# Reading the interface of a YigZ minibinder

An arginine projects from a target strand whose backbone can pair with a binder, offering both a positive charge and a long hydrocarbon stem. Nearby helices and glycine-containing loops complete this site on a YigZ family protein from Lactiplantibacillus.

Target sequence: MTNPYYTITQDTVFEQTIKKSRFIAHLYRISDEADAQTKIAAVRTANPKANHNCFAYMLGNDDHIQRMSDDGEPVGTAGSPILEVLKTNELHDVLAVVTRYFGGVKLGAGGLIRAYNGTPAEAIEVSGKVQRVLQARIAITLDYRNVDALAYYLQQNQLTTLDTDYGVQVTQLIAVTQSEVTSVQQAITNLLSGQVTFAEQGEQYTEIPVTRT

Starting minibinder, 74 residues: MDESDDEEAEKLMKRLFELFLKILEKNGVVPIEILDKDGNEIFYGKFKDKENARENLKKAFDKILKKMKEELKK

Computed backbone of the complex, before any changes:
């Protein structure tokens, strides 16, 4: 998974009624195809009397896995609109299942396309989107006399402190965007006149809400 | 299916084709799979960035559109 990419903020359910049919969108963050299939099966089990449980999902920020299903709706009228919504929103690692309970009024092709597009689109509005950014975890070890200088630098540069350990020396664990690691380490080294050591302690994702405009 | 319904289906397929074309141009391959309710494949395609990949992707989308129009007449 490359960095950065968009996904949904949280698993979300949104329901609406269109010409007496109930359309229920379930959005899920998914980790792999097995996870997606498990969640699809759960929706089917929870909705045994539903006429259709249509879906689309995408995995990987390169969209190398893409699946969709009309689940008994006319070909192309459900899975395709659902998939389009996910792609238009640039979402990755997301499953959308849209369950329909037929209400006795036919919607026509345009109505189906709009319903299967609009229902998950509204669910995405409700969920919101996040940008996932890959960060390096950097442990910074320094003497107590230098702690205030480092703290000021971190605050001024909006660098997140994940943990602080107080031992013989102080160790602060920070998260730094991968592309900035070298420049941040160099700046801190210069700030503290070399009175500092660094250790990389893995990677993490941080999630940044996408501001709506 | 009247002309309005045909237009909606055509617009949807055009938008999807353009989105898939972007993926093909960026990644050199576009795999897609369409499943029935039991998980069986009813359509699959793997389009690689090779000679005629764009044309083959378009042919696949045109086939889907034709099938949409036939089923919507029911």
């Amino acid at each position: 998974m490359t960095n950065p990419y968009y996904t949904i903020t949280q698993d979300t359910v949104f329901e609406q009624t269109i010409k007496k049919s109930r359309f229920i969108a379930h959005l899920y963050r998914i980790s792999d195809e097995a996870d997606a299939q498990t969640k699809i099966a759960a929706v089917r089990t929870a909705n045994p009397k539903a006429n259709h449980n249509c879906f689309a999902y995408m995995l990987g920020n390169d969209d190398h896995i893409q699946r969709m299903s009309d689940d008994g709706e006319p070909v192309g009228t459900a899975g395709s609109p659902i998939l389009e919504v996910l792609k238009t929103n640039e979402l990755h690692d997301v499953l959308a299942v849209v369950t329909r309970y037929f209400g006795g009024v036919k919607l026509g092709a345009g109505g189906l396309i709009r319903a299967y597009n609009g229902t998950p689109a509204e669910a995405i509005e409700v969920s919101g989107k996040v940008q996932r950014v890959l960060q390096a975890r950097i442990a910074i070890t320094l003497d107590y006399r230098n702690v205030d200088a480092l703290a000021y630098y971190l605050q001024q540069n909006q660098l997140t402190t994940l943990d602080t350990d107080y031992g013989v020396q102080v160790t602060q664990l920070i998260a730094v965007t991968q592309s900035e690691v070298t420049s941040v380490q160099q700046a801190i080294t210069n700030l503290l006149s070399g009175q500092v050591t660094f250790a990389e302690q893995g990677e993490q994702y941080t999630e940044i809400p996408v501001t709506r405009t | 299916m009247d002309e309005s319904d045909d237009e909606e289906a055509e617009k949807l397929m055009k938008r999807l084709f353009e989105l898939f074309l972007k993926i093909l141009e960026k990644n050199g391959v576009v795999p897609i799979e369409i499943l029935d309710k039991d998980g069986n494949e009813i359509f699959y395609g793997k389009f690689k960035d090779k000679e005629n990949a764009r044309e083959n992707l378009k042919k696949a989308f045109d086939k889907i559109l034709k099938k949409m129009k036939e089923e919507l007449k029911k």

Every structure here, and every gain, loss or lack of effect, is a computational estimate rather than a measurement. Each candidate carries mutations in the binder and is compared with the parent, the best design so far.

## The binder's helices and strand

What happens when we change aspartate 36 to glutamine in a loop and methionine 68 to serine in helix 2?

Prediction: The pair is expected to hurt. In the parent, Asp36 grazes target Ser69 and Met68 rests on target Gly76. The candidate has no reliable pose, so lost methionine packing is only a possible cause.

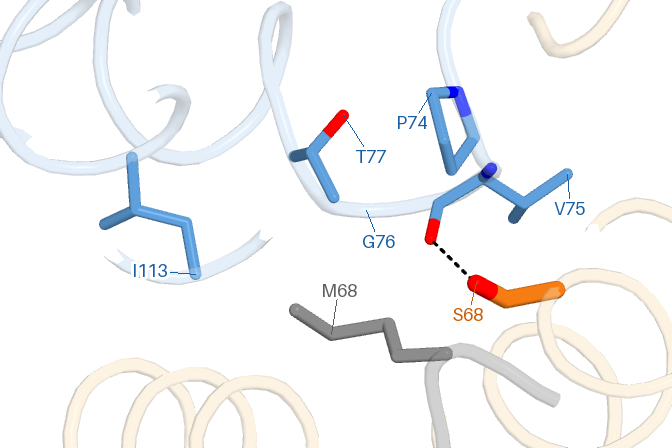
Methionine 68 to serine, with the old side chain gray, the new one orange and target residues, including Val75, Gly76 and Thr77, blue. These views use one predicted model apiece and draw its polar contacts as dashes; the text follows the consensus of the predictions, so the two can differ.

What about leucine 19 to aspartate in helix 1, with leucine 72 to serine in helix 2?

Prediction: Modelled binding hardly changes, and the parent stays. Asp19 adds a salt bridge to its existing neighbor, target Lys87, while Ser72 gives up leucine's packing on target Pro74 and Ala109. Gain and loss may cancel.

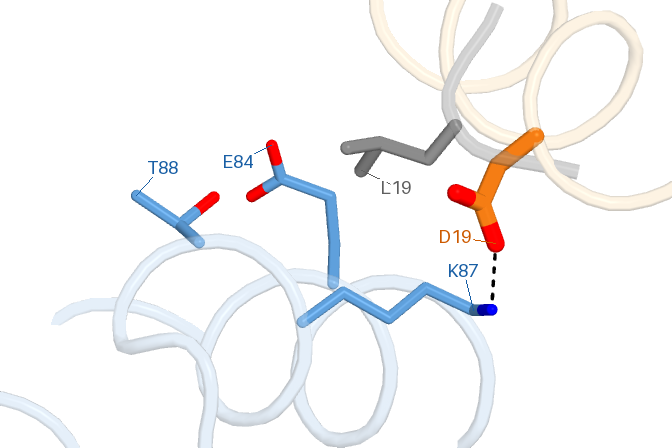
Leucine 19 to aspartate, beside target Glu84, Lys87 and Thr88.

How does glutamate 33 to tyrosine, on the strand, fare alongside methionine 68 to glutamine?

Prediction: No real difference is expected. Tyr33 still lies against target Arg67 but loses the salt bridge, along with backbone pairing to target Gln66. Gln68 hydrogen-bonds to the backbone of target Val75, perhaps compensating.

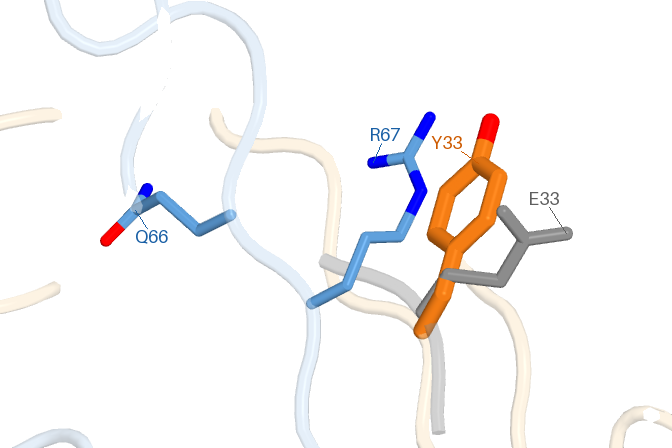
Glutamate 33 to tyrosine, with target Gln66 and Arg67.

What follows from proline 31 to glutamine on the strand, plus aspartate 36 to asparagine?

Prediction: Computed binding stays about level. Gln31 loses proline's packing on target His64 and its backbone bond to target Gln66, so these appear dispensable. Asn36, like aspartate, only brushes target Ser69.

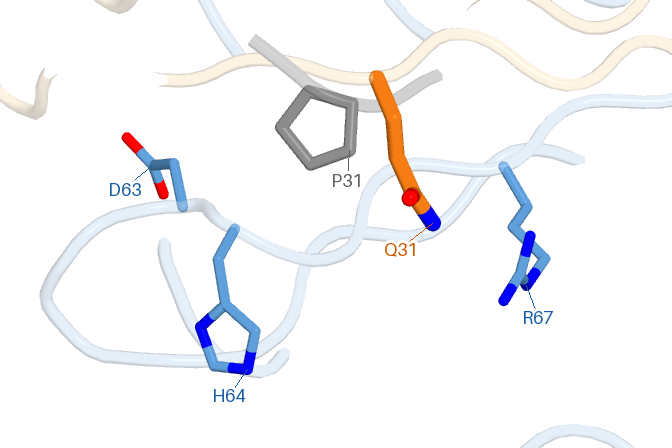
Proline 31 to glutamine, near target Asp63, His64 and Arg67.

And proline 31 to histidine alone?

Prediction: The expected effect is neutral. Histidine gives up the same contacts, while binder Met68 gains packing on target Thr77 and Ile113. Proline does not seem essential here.

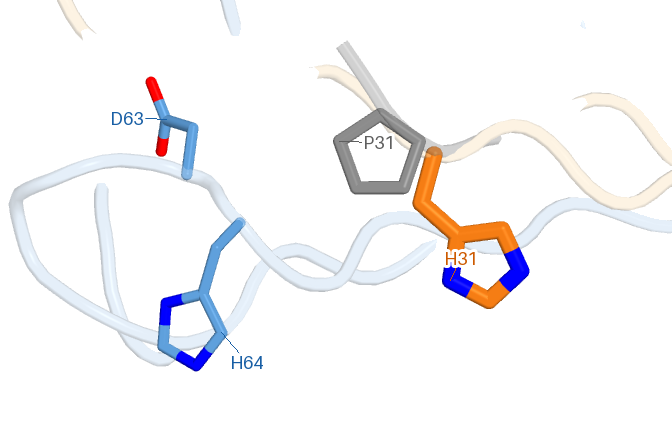
Proline 31 to histidine, beside target Asp63 and His64.

## Along helix 1

What do arginine 15 to asparagine and asparagine 27 to phenylalanine do together?

Prediction: They leave modelled binding much as it is. Asn15 replaces a salt bridge to target Glu84 with a hydrogen bond, and Phe27 trades a hydrogen bond to the backbone of target Asp62 for packing. Keeping both partners may be enough.

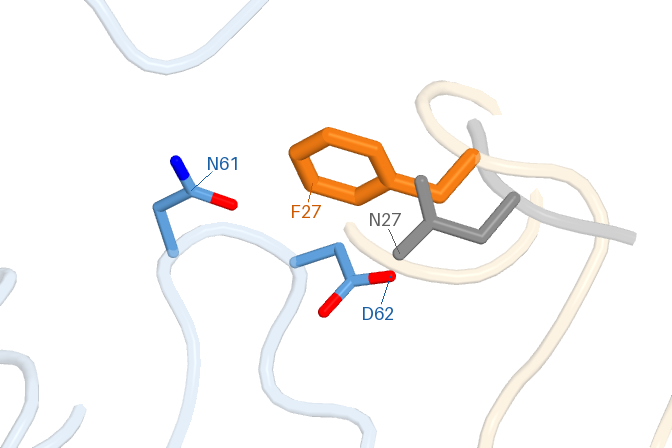
Asparagine 27 to phenylalanine, with target Asn61 and Asp62.

How about aspartate 5 to leucine with phenylalanine 20 to tyrosine?

Prediction: Binding is predicted to weaken. The parent's Asp5 hydrogen-bonds to the backbone of target Gly110, and its Phe20 sits against target Gln66, Leu83 and Lys87. Leucine's side chain cannot make that bond, and tyrosine's hydroxyl may be costly to bury, but the new pose is too uncertain to tell.

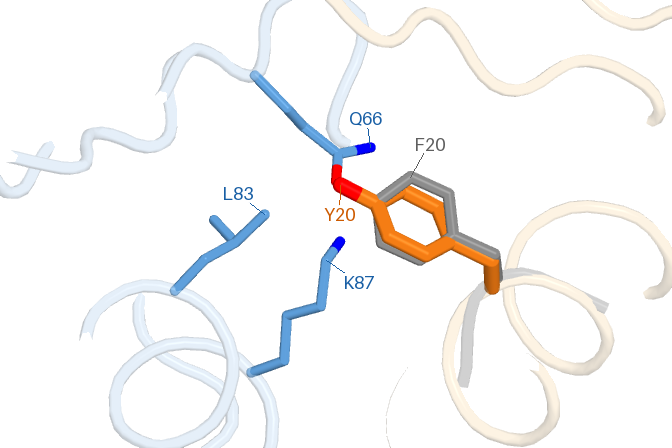
Phenylalanine 20 to tyrosine, among target Gln66, Leu83 and Lys87.

## The strand, its loop and helix 2

Where do glutamate 33 to methionine and leucine 72 to lysine take us?

Prediction: These mutations are expected to hurt. They remove the charge that pairs with target Arg67 and put a charge where leucine meets nonpolar target Pro74 and Ala109. Without a dependable pose, either could be responsible.

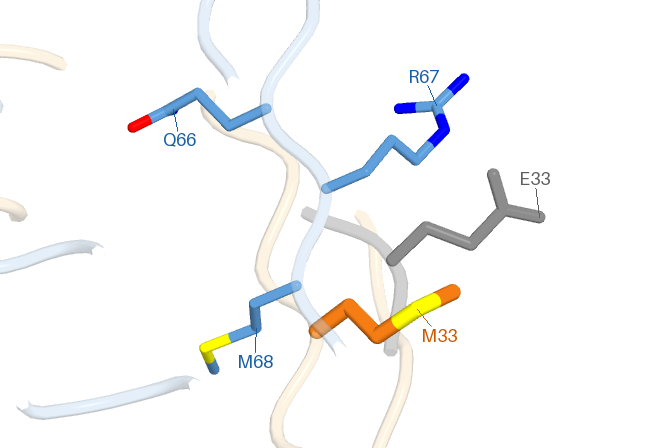
Glutamate 33 to methionine, overlaid on the parent's pose beside target Gln66, Arg67 and Met68.

What of glutamate 33 to valine by itself?

Prediction: Valine is predicted to strengthen binding, and this candidate becomes the parent. The salt bridge goes, but Val33 keeps its packing on target Arg67 and backbone pairing with target Met68, while binder Leu35 also reaches the arginine. Valine's beta-branched shape favors strands, which plausibly outweighs the lost charge pair.

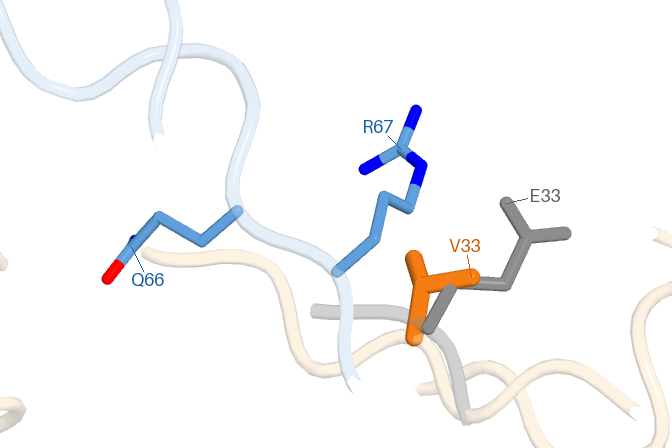
Glutamate 33 to valine, with target Gln66 and Arg67.

What does aspartate 36 to tyrosine do in the adjoining loop?

Prediction: It is expected to hurt badly. Asp36 only skims target Phe55 and Ser69, and the candidate cannot be placed reliably, so contacts do not explain the drop. Given the earlier asparagine and glutamine candidates, the loop may need a short polar residue.

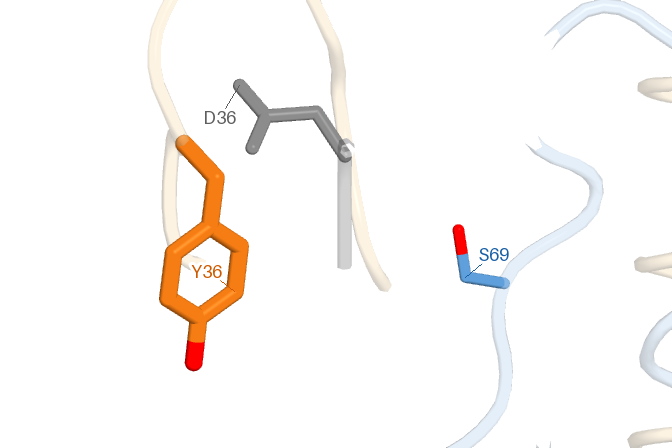
Aspartate 36 to tyrosine, overlaid on the parent's pose near target Ser69.

## The helical face and flanking loops

How does helix 1 respond when we change methionine 13 to glutamine?

Prediction: Modelled binding weakens. Both side chains scarcely reach target Gly76 and Ser80, so direct contacts offer little explanation. Methionine may support the binder's own packing.

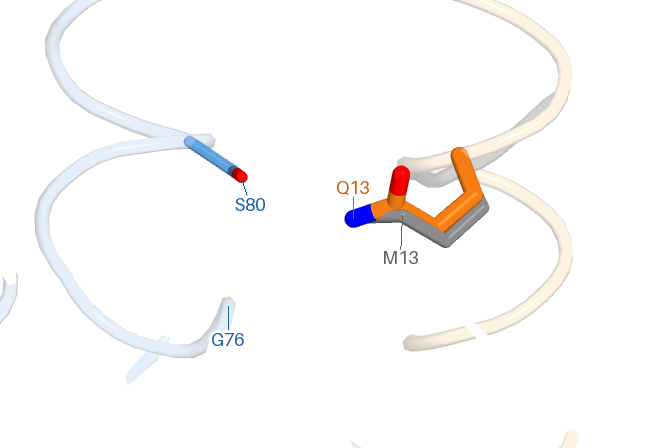
Methionine 13 to glutamine, near target Gly76 and Ser80.

What comes of isoleucine 23 to threonine in helix 1, with glycine 39 to glutamate in a loop?

Prediction: The pair is expected to help, and both are carried forward. Thr23 keeps the packing on target Asp63 and adds a hydrogen bond to target Lys87. Gly39 grazes target Gln37, whereas Glu39 has no stable partner. A hydroxyl plausibly suits the charged surroundings of position 23, though neither mutation is tested alone.

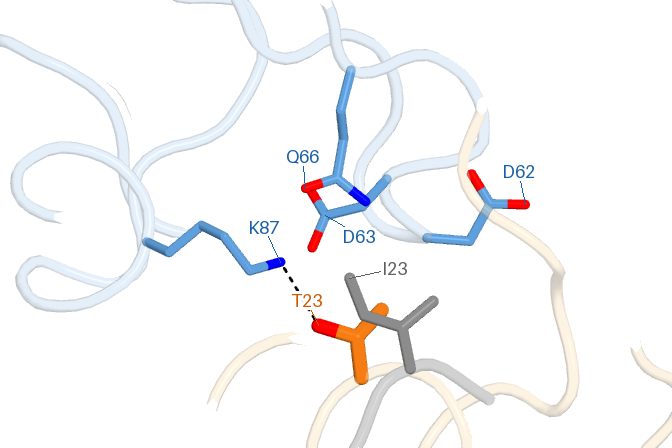
Isoleucine 23 to threonine, among target Asp62, Asp63, Gln66 and Lys87.

And glutamate 8 to isoleucine with leucine 12 to phenylalanine, both in helix 1?

Prediction: Together they are predicted to strengthen binding, giving a new parent. Ile8 loses a salt bridge to target Arg114 but covers target Ala109 as well as Gly110. Phe12 keeps leucine's target neighbors, Ser80, Pro81, Glu84 and Ile113. Fuller nonpolar coverage may explain the joint gain.

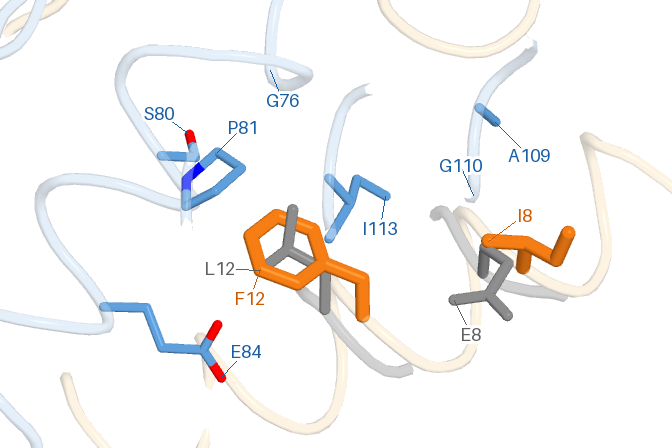
Leucine 12 to phenylalanine and glutamate 8 to isoleucine, with target Pro81, Glu84, Ala109, Gly110 and Ile113.

What should we expect from leucine 19 to tyrosine with lysine 74 to alanine at the binder's tail?

Prediction: Computed binding weakens sharply. Tyr19 retains packing on target Glu84 and Lys87 and adds a hydrogen bond to target Thr88. Ala74 loses a glancing contact with target Lys106, and binder Leu35 loses its backbone bond to target Ser69. These modest shifts do not account for so large a drop.

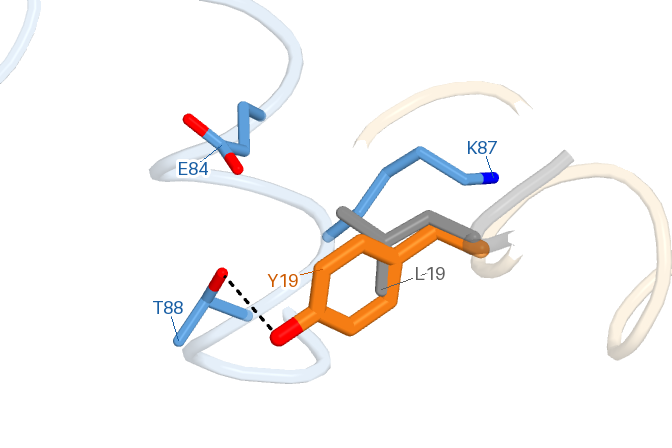
Leucine 19 to tyrosine, beside target Glu84, Lys87 and Thr88.

How do isoleucine 8 to histidine and leucine 72 to methionine compare with the parent?

Prediction: They are expected to hurt. His8 leaves target Ala109 and reaches target Ile113 and Arg114, while Met72 exchanges target Thr77 for Gly108 and Leu112. Histidine's polarity or methionine's flexibility may cost more than the new contacts return.

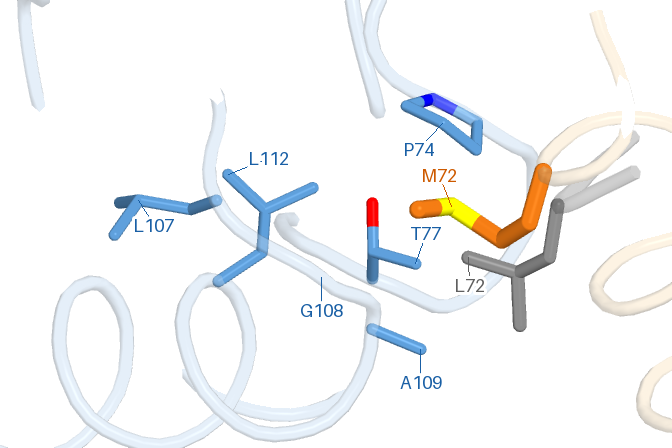
Leucine 72 to methionine, among target Pro74, Thr77, Gly108, Ala109 and Leu112.

## The paired strands

What happens with proline 31 to lysine and valine 33 to threonine?

Prediction: Binding is predicted to stay about the same, so the parent is retained. Lys31 has the backbone NH that proline lacks and pairs with target Asp63 and Gln66. Thr33, beta-branched like valine, keeps its contacts and also pairs with target Gln66. Hydrogen bonds lost at binder Asp5 and Leu35 may offset this.

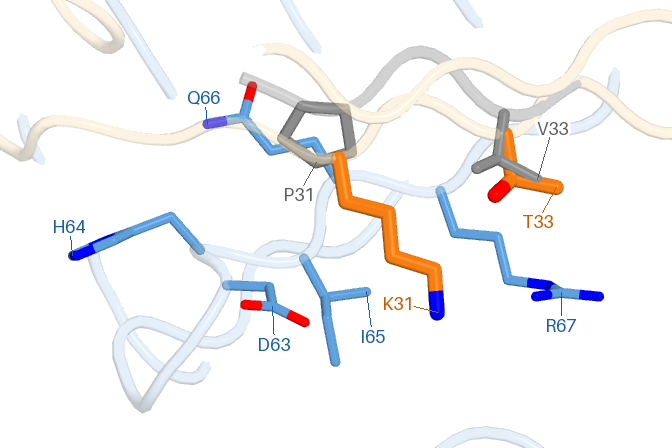
Proline 31 to lysine and valine 33 to threonine, along target Asp63 through Arg67.

## The whole interface

The best design combines glutamate 8 to isoleucine, leucine 12 to phenylalanine, isoleucine 23 to threonine, glutamate 33 to valine and glycine 39 to glutamate. Its predicted binding is far stronger than that of the start.

Final sequence: MDESDDEIAEKFMKRLFELFLKTLEKNGVVPIVILDKDENEIFYGKFKDKENARENLKKAFDKILKKMKEELKK

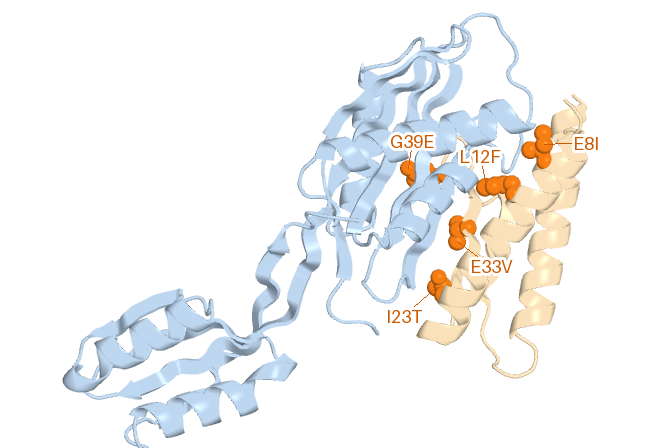
The final complex, with the target pale blue, the binder pale orange and side chains that differ from the start as orange spheres.

The predictions favor a binder strand that pairs with target Met68 through positions 33 and 35, with a small beta-branched residue at 33 against target Arg67. On helix 1, they favor nonpolar Ile8 and Phe12 together over target Ala109, Pro81 and Ile113, and a hydroxyl at 23 near target Lys87, tested only alongside binder Glu39. The best model also keeps hydrophobic Phe20 against target Leu83, and binder Met68 and Leu72 on the target loop from Pro74 to Thr77.

Binder positions 15, 27 and 31 appear tolerant. The predictions argue against tyrosine at 36 and glutamine at 13, although those positions hardly meet the target, and against combining Tyr19 with Ala74. They also disfavor the binder pairs Gln36 with Ser68, Leu5 with Tyr20, Met33 with Lys72, and His8 with Met72. Overall, they favor well-fitted packing over simply preserving salt bridges or adding hydrogen bonds.